Client: The target is a TrbM/KikA/MpfK family conjugal transfer protein from Pseudomonas: MNLKRTIAAFAVVWAVGTSPASYAGDPCKTVICMWGLFSGTGVSGGCKGAVADYFSIVRYRKKKINWNATSDARSQFLNSCPSADRGFTRAINGRFGKSSG

The starting binder is a nanobody, numbered sequentially rather than by an antibody scheme: QVQLVESGGGLVQAGGSLRLSCAASGRDFRILSAGWFRQAPGKEREFVAVVSWSGGRTDYAHSVKGRFTISRDNAKNTVYLQMNSLKPEDTAVYYCAVLVLEPSGGYGLYWGQGTQVTVSS

Structure prediction before any mutation:
């Protein structure tokens, strides 16, 4: 129901046959899954991919990991979830944003 | 599917104590972890404390460590925040957040409505 009356821009989000896996996965799922990791529940409930999506975001400068840019990119990914609470994403990224995993 | 109700907020003098409660109710859920966040006027919401439901591991924001204690009662699906040595800087609306495992096998994340804590100097 929620998006059937929307224009093409909204329909693109659910055009599952064309690009859904490439657009960011589901950053909202990643927020939830990373909170699970933050709070000590481990990686379960179908969260393996979502956690991997977060940690696979890495930025380089001169053949070295740029941890500031990596953290910024990870923050931008989490915050691309419209319903994400900034308190959650800030807590998650504060712990994991400059971490290899 | 899960409802959270915070209680225990109020007005207290600096140096005093309060105990917040957050009770989870609903059907077909299992709590995985619970935590507390707070939001002061004009500021962004910030992490305060978290506890894992299995094993009881806790973690705290630096600003509250040693003064606040998070705990849970698994039988009542309730998480608590004991706040001691309160300071005016602790004044905020406190929200609980609960991570659950849903019957579908995925995680659900739920927030309470918030309870006001006001610490007078």

Where do they meet?

Consultant: On a largely helical surface of the target, where Ile32, Trp35, Phe38 and Phe88 offer hydrophobic patches, Asp85, Arg90 and Arg95 supply charges, and a loop runs from Gly40 past Ser44. The nanobody uses its framework and all three CDR loops. Every structure and outcome here is computed, with no experimental test.

Client: Take leucine 32 to glycine, valine 50 to isoleucine and arginine 57 to serine. On the target, the leucine touches Thr41, the valine Trp35, Phe38 and Ser39, and the arginine hydrogen-bonds to Gly40's backbone. Would this beat the starting design?

Consultant: Probably not; it is predicted to fall far short. No reliable pose emerges, and the mutations can't be judged separately.

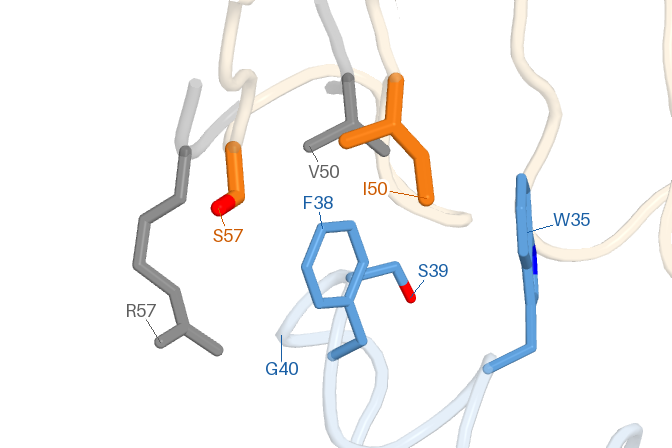
Valine 50 to isoleucine and arginine 57 to serine near target Trp35, Phe38, Ser39 and Gly40, with old side chains gray, new ones orange and the target blue. Throughout, dashed lines are the polar contacts of just the one model drawn; the text counts only contacts that most of the models share.

Client: In CDR3, Leu109 rests against target Ile32 and Phe88. Leucine 109 to phenylalanine: keep or toss?

Consultant: Toss; predicted binding worsens. The ring adds target Val31 and Trp35, but binder Tyr107 loses target Ser44 and Cys47. The extra bulk may displace the neighboring loop.

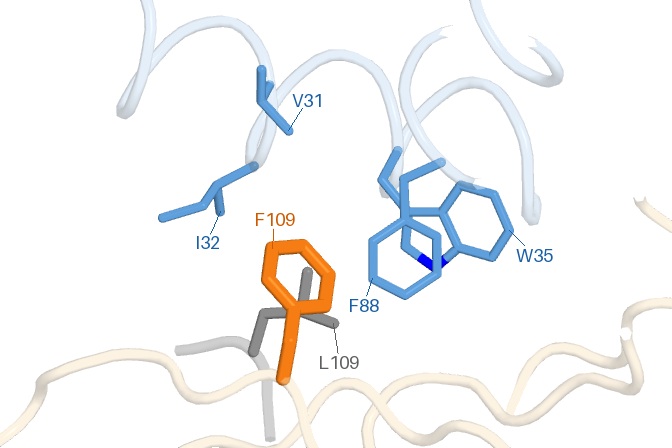
Leucine 109 to phenylalanine beside target Val31, Ile32, Trp35 and Phe88.

Client: Ser52 grazes target Ser39 and Gly40, Asp59 forms a salt bridge with target Arg95, and Gly106 has no lasting contact. What would you anticipate from serine 52 to tryptophan, aspartate 59 to glutamine and glycine 106 to phenylalanine?

Consultant: A steep predicted decline. The model finds no convincing placement. Tryptophan may crowd the target loop, though it isn't tested alone.

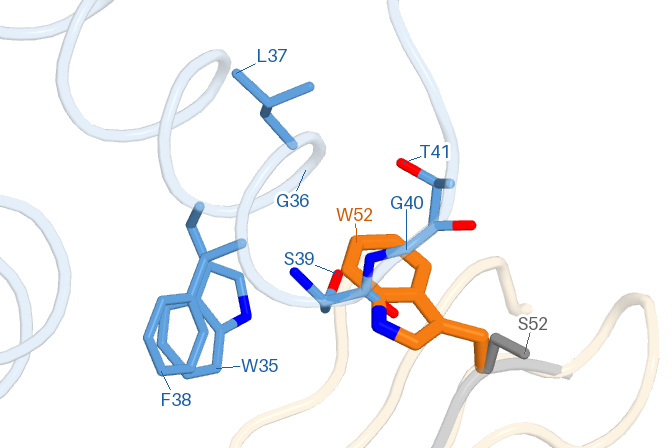
Serine 52 to tryptophan, laid onto the earlier pose, near target Ser39, Gly40 and Thr41.

Client: CDR1's Ser33 hydrogen-bonds to target Ser39. Is serine 33 to asparagine a downgrade?

Consultant: Yes, a large predicted downgrade, with no dependable pose. Asparagine can hydrogen-bond too, but is probably too big here.

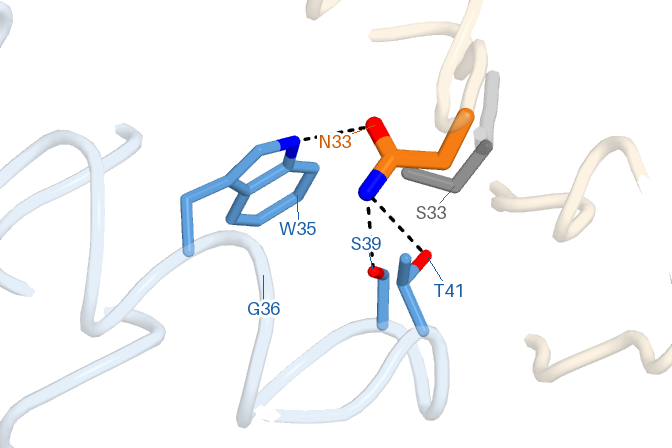
Serine 33 to asparagine near target Trp35, Ser39 and Thr41.

Client: Leu32 touches target Thr41, and CDR3's Tyr107 lies against target Ile32, Ser44 and Cys47. Do leucine 32 to valine and tyrosine 107 to serine leave the target bound more firmly?

Consultant: No, far less firmly, in the prediction. Valine only brushes target Thr41, and serine target Ile32. Both seem too short to preserve the packing.

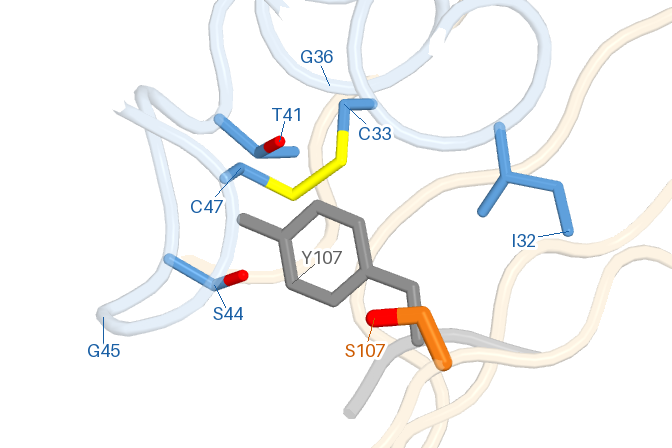
Tyrosine 107 to serine near target Ile32, Ser44 and Cys47.

Client: Those CDR3 residues, Tyr107 and Leu109, share target Ile32. Tell me plainly whether tyrosine 107 to leucine with leucine 109 to phenylalanine helps or harms.

Consultant: It harms predicted binding badly. Leucine retains only target Ile32, while phenylalanine meets target Trp35 and Phe88. This fares worse than the phenylalanine alone, suggesting that reach toward target Ser44 and Cys47 matters.

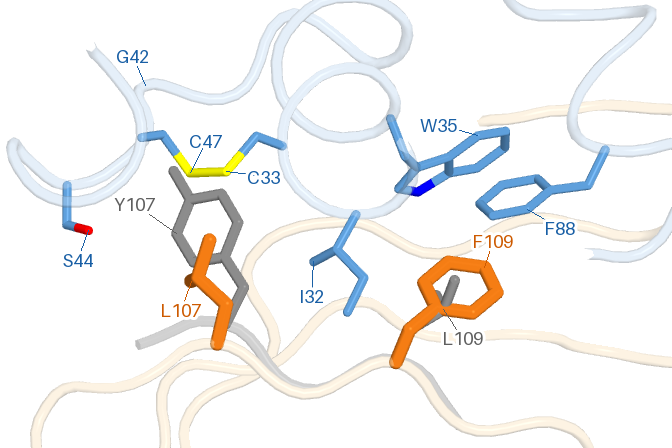
Tyrosine 107 to leucine and leucine 109 to phenylalanine near target Ile32, Trp35, Cys47 and Phe88.

Client: CDR2's Arg57 bonds to target Gly40's backbone, while Gly106 stays clear. Would arginine 57 to tyrosine with glycine 106 to asparagine beat the starting design?

Consultant: Most likely, yes; predicted binding improves, making this the working design. Tyrosine lies against target Ser39 and Gly40 and hydrogen-bonds to target Arg95, and binder Glu44 gains a salt bridge with target Arg86. A neutral ring may suit the nearby positive charge better. Asn106 makes no lasting contact, but could contribute indirectly.

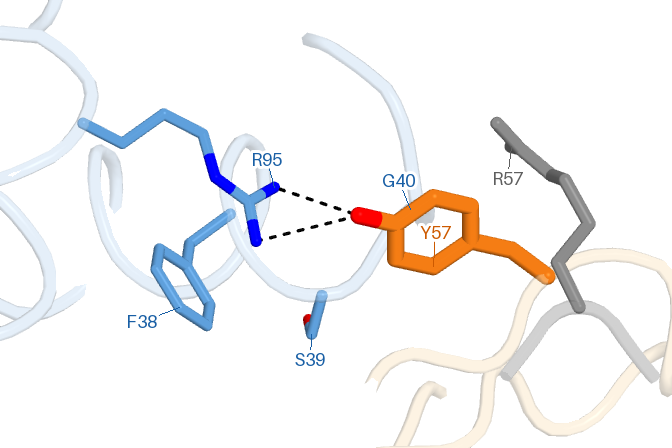
Arginine 57 to tyrosine beside target Ser39, Gly40 and Arg95.

Client: CDR2's Asp59 pairs with target Arg95. Aspartate 59 to tyrosine: keep or toss?

Consultant: Either; predicted binding is about even, so aspartate stays. Tyrosine leans on target Phe38 and Arg95, perhaps offsetting the lost salt bridge and some contacts lost by binder Glu44 and Tyr107.

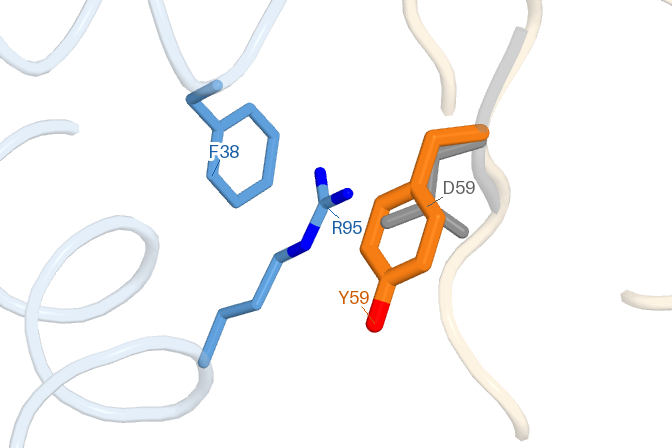
Aspartate 59 to tyrosine near target Phe38 and Arg95, with the old binder laid onto the new pose.

Client: Back at Ser33 and its bond to target Ser39, what would you anticipate from serine 33 to threonine?

Consultant: A large predicted decline. The bond survives and threonine touches target Ser39 and Thr41, but binder Leu32 loses its hold on that Thr41. Together with the asparagine result, this suggests even an extra methyl is too much.

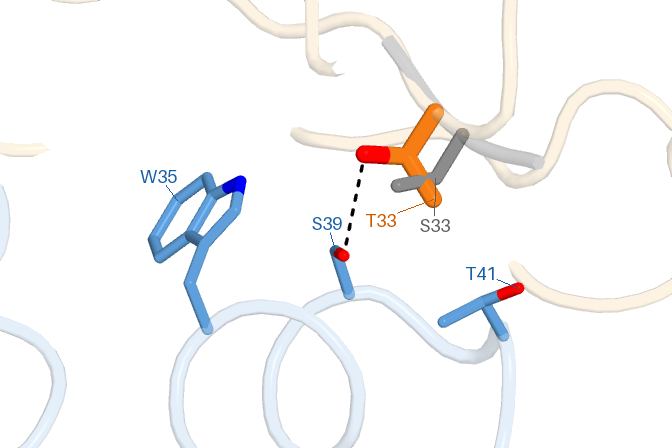
Serine 33 to threonine beside target Trp35, Ser39 and Thr41.

Client: Tyr57 bonds to target Arg95, Leu99 touches target Trp35, and Leu109 now just target Phe88. Is tyrosine 57 to arginine, with leucine 99 to asparagine and leucine 109 to isoleucine, a downgrade?

Consultant: Yes, a severe one by prediction. Arginine merely skims target Ser39 and Gly40, asparagine still meets target Trp35, and isoleucine reaches target Ile32, Trp35 and Phe88. Losing the ring and putting an amide against tryptophan are plausible costs.

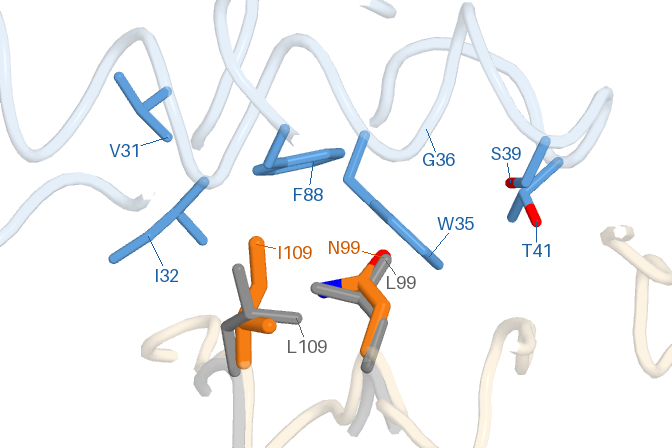
Leucine 109 to isoleucine and leucine 99 to asparagine near target Ile32, Trp35 and Phe88.

Client: CDR2's Ser52 only grazes target Ser39 and Gly40. Does serine 52 to leucine hold the target more firmly?

Consultant: No, it is expected to hold far less firmly, and no trustworthy pose appears. Light contact evidently needn't mean spare room: the target backbone probably passes too close.

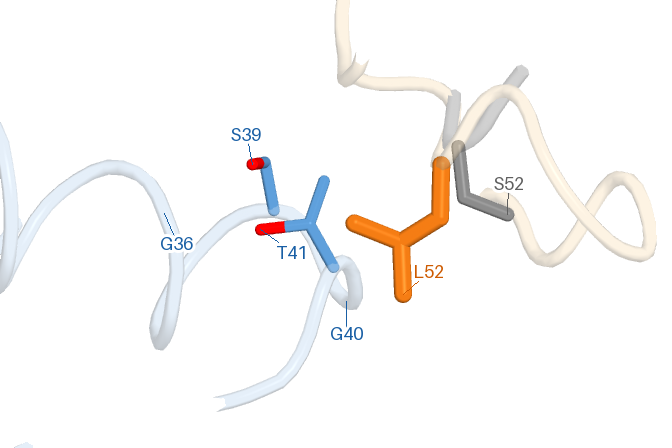
Serine 52 to leucine, laid onto the earlier pose, near target Ser39, Gly40 and Thr41.

Client: Leu99 sits on target Trp35, and Leu109 on target Phe88. Does leucine 99 to phenylalanine with leucine 109 to alanine help or harm?

Consultant: It harms predicted binding. Phenylalanine spreads across target Ile32, Trp35, Gly36 and Thr41, and alanine keeps target Phe88, but binder Tyr107 loses target Ile32 and Ser44. Shifting the bulk may unsettle CDR3.

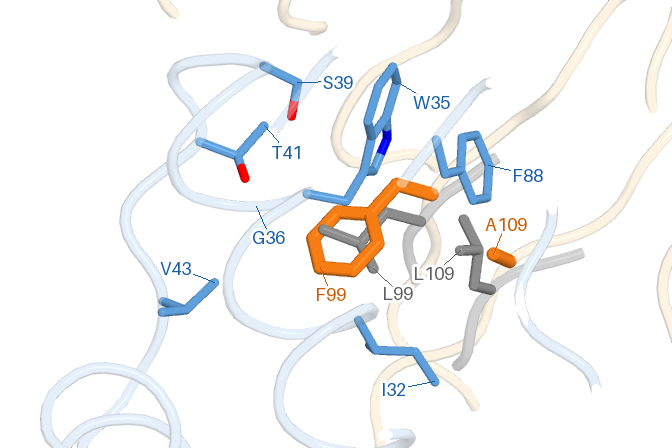
Leucine 99 to phenylalanine and leucine 109 to alanine near target Ile32, Trp35, Thr41 and Phe88.

Client: Next come serine 52 to tyrosine, aspartate 59 to glycine and leucine 109 to proline, where the old residues meet target Gly40, Arg95 and Phe88 respectively. Would that beat the working design?

Consultant: Probably not; it is predicted to fall well short, without a credible pose. Bulk at 52 is again suspect, though glycine and proline could also disturb the binder's backbone.

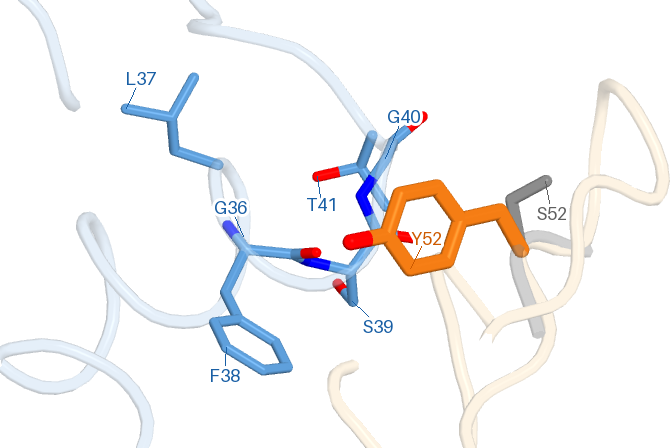
Serine 52 to tyrosine, laid onto the earlier pose, near target Ser39, Gly40 and Thr41.

Client: Tyr107 touches target Ile32 and Cys47 and hydrogen-bonds to target Ser44. Tyrosine 107 to arginine: keep or toss?

Consultant: Keep; predicted binding improves, and the working design takes it on. Arginine preserves that packing and hydrogen-bonds to target Thr41 and the backbone of target Ser44. Its long stem likely stands in for the ring while its tip engages the loop.

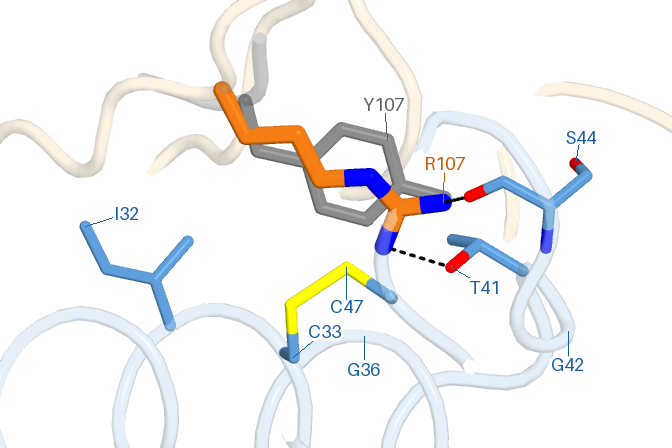
Tyrosine 107 to arginine beside target Ile32, Thr41, Ser44 and Cys47.

Client: Leu32 and Arg107 both meet target Thr41, while Ser104 has no regular partner. What would you expect from leucine 32 to valine, serine 104 to leucine and arginine 107 to threonine?

Consultant: A sharp predicted decline. Valine keeps target Thr41 and Leu104 finds no partner, but threonine scarcely reaches target Ile32. Shortening 107 is the likeliest cause, though it isn't isolated.

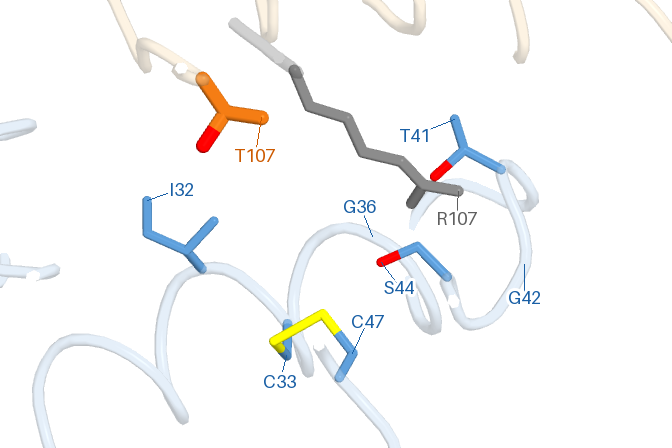
Arginine 107 to threonine near target Ile32, Thr41, Ser44 and Cys47.

Client: Ser33 bonds to target Ser39, Tyr57 to target Arg95, and Asn106 to nothing on the target. Is serine 33 to threonine, with tyrosine 57 to arginine and asparagine 106 to glycine, a downgrade?

Consultant: Yes, a major predicted downgrade, leaving the pose uncertain. It combines a mutation that was costly alone with the reversal of a favorable pair.

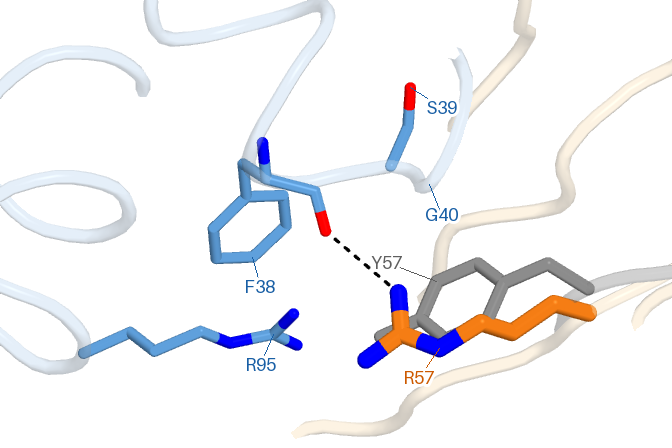
Tyrosine 57 to arginine near target Ser39, Gly40 and Arg95.

Client: Tyr57 and Arg107 both touch the target loop; Gly108 has no consistent contact. Do tyrosine 57 to arginine, arginine 107 to tyrosine and glycine 108 to serine give a firmer hold?

Consultant: No, a much weaker one in the model. Arg57 hardly touches target Gly40, Tyr107 bonds to target Ser44 but not Thr41, and Ser108 adds no contact. Undoing earlier gains probably explains part of it.

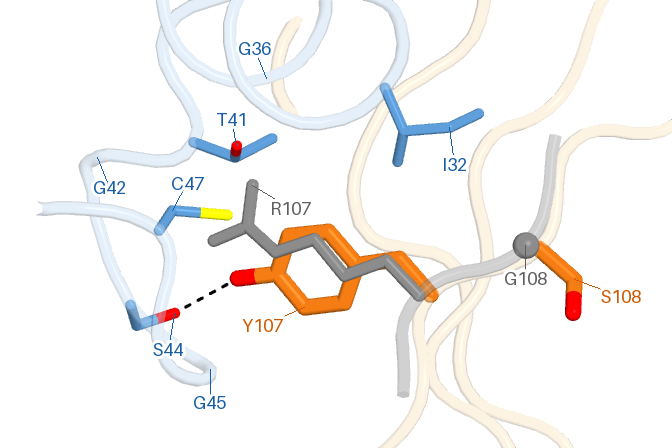
Arginine 107 to tyrosine and glycine 108 to serine near target Ile32, Thr41, Ser44 and Cys47.

Client: CDR3's Leu99 rests on target Trp35. Does leucine 99 to asparagine alone help or harm?

Consultant: It harms predicted binding. The contact remains, so the cost is presumably chemical: a polar amide is a poorer partner for that broad ring.

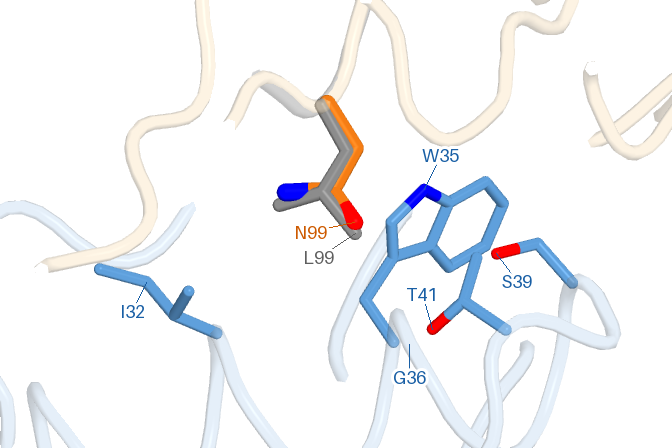
Leucine 99 to asparagine beside target Ile32 and Trp35.

Client: CDR1's Ala34 has no lasting target contact, Asp59 pairs with target Arg95, and Leu109 now touches target Trp35 and Phe88. Would alanine 34 to methionine, aspartate 59 to asparagine and leucine 109 to isoleucine beat the working design?

Consultant: Most likely, yes; predicted binding improves, and all three carry forward. Asparagine trades the salt bridge for packing on target Phe38, isoleucine adds target Ile32, and methionine stays off the target. Better hydrophobic fit may explain it, but no single mutation can claim credit.

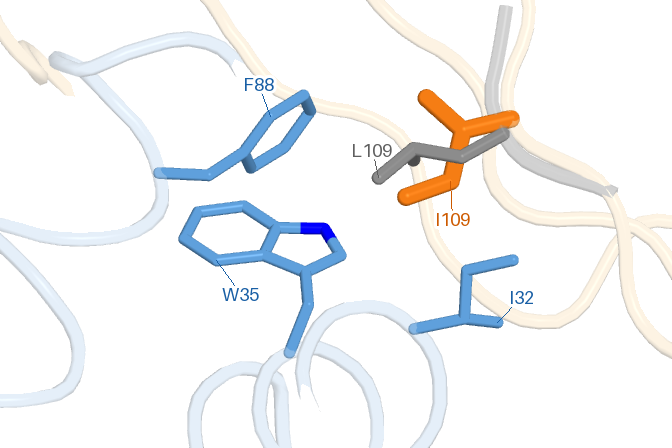
Leucine 109 to isoleucine beside target Ile32, Trp35 and Phe88.

Client: Which design is best overall?

Consultant: That last one, predicted to bind far better than the start, with a confidently modelled interface. It carries Met34, Tyr57, Asn59, Asn106, Arg107 and Ile109: QVQLVESGGGLVQAGGSLRLSCAASGRDFRILSMGWFRQAPGKEREFVAVVSWSGGYTNYAHSVKGRFTISRDNAKNTVYLQMNSLKPEDTAVYYCAVLVLEPSGNRGIYWGQGTQVTVSS

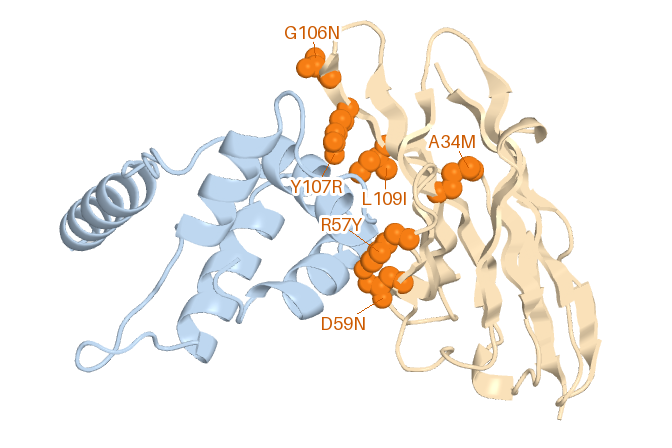
The whole final complex, target pale blue and binder pale orange, with side chains that differ from the start as orange spheres.

Client: So what does this target want from a binder?

Consultant: The predictions favor hydrophobic cover for target Ile32, Trp35, Phe38 and Phe88, supplied by binder Phe37, Phe47, Val50, Leu99, Trp111 and a medium aliphatic residue at 109. Binder Glu44 and Arg45 pair with target Arg90 and Asp85, though neither is varied here.

Along the target loop, they favor serines at binder 33 and 52, and a long side chain with a hydrogen-bonding tip at 107, preferably arginine. Tyrosine at 57 and leucine at 32 also look suitable, though both are only changed alongside other mutations. Position 59 can give up its salt bridge when it packs on target Phe38 instead.

They argue against enlarging 33 or 52, shortening 107, putting a polar amide at 99, or placing phenylalanine at 109.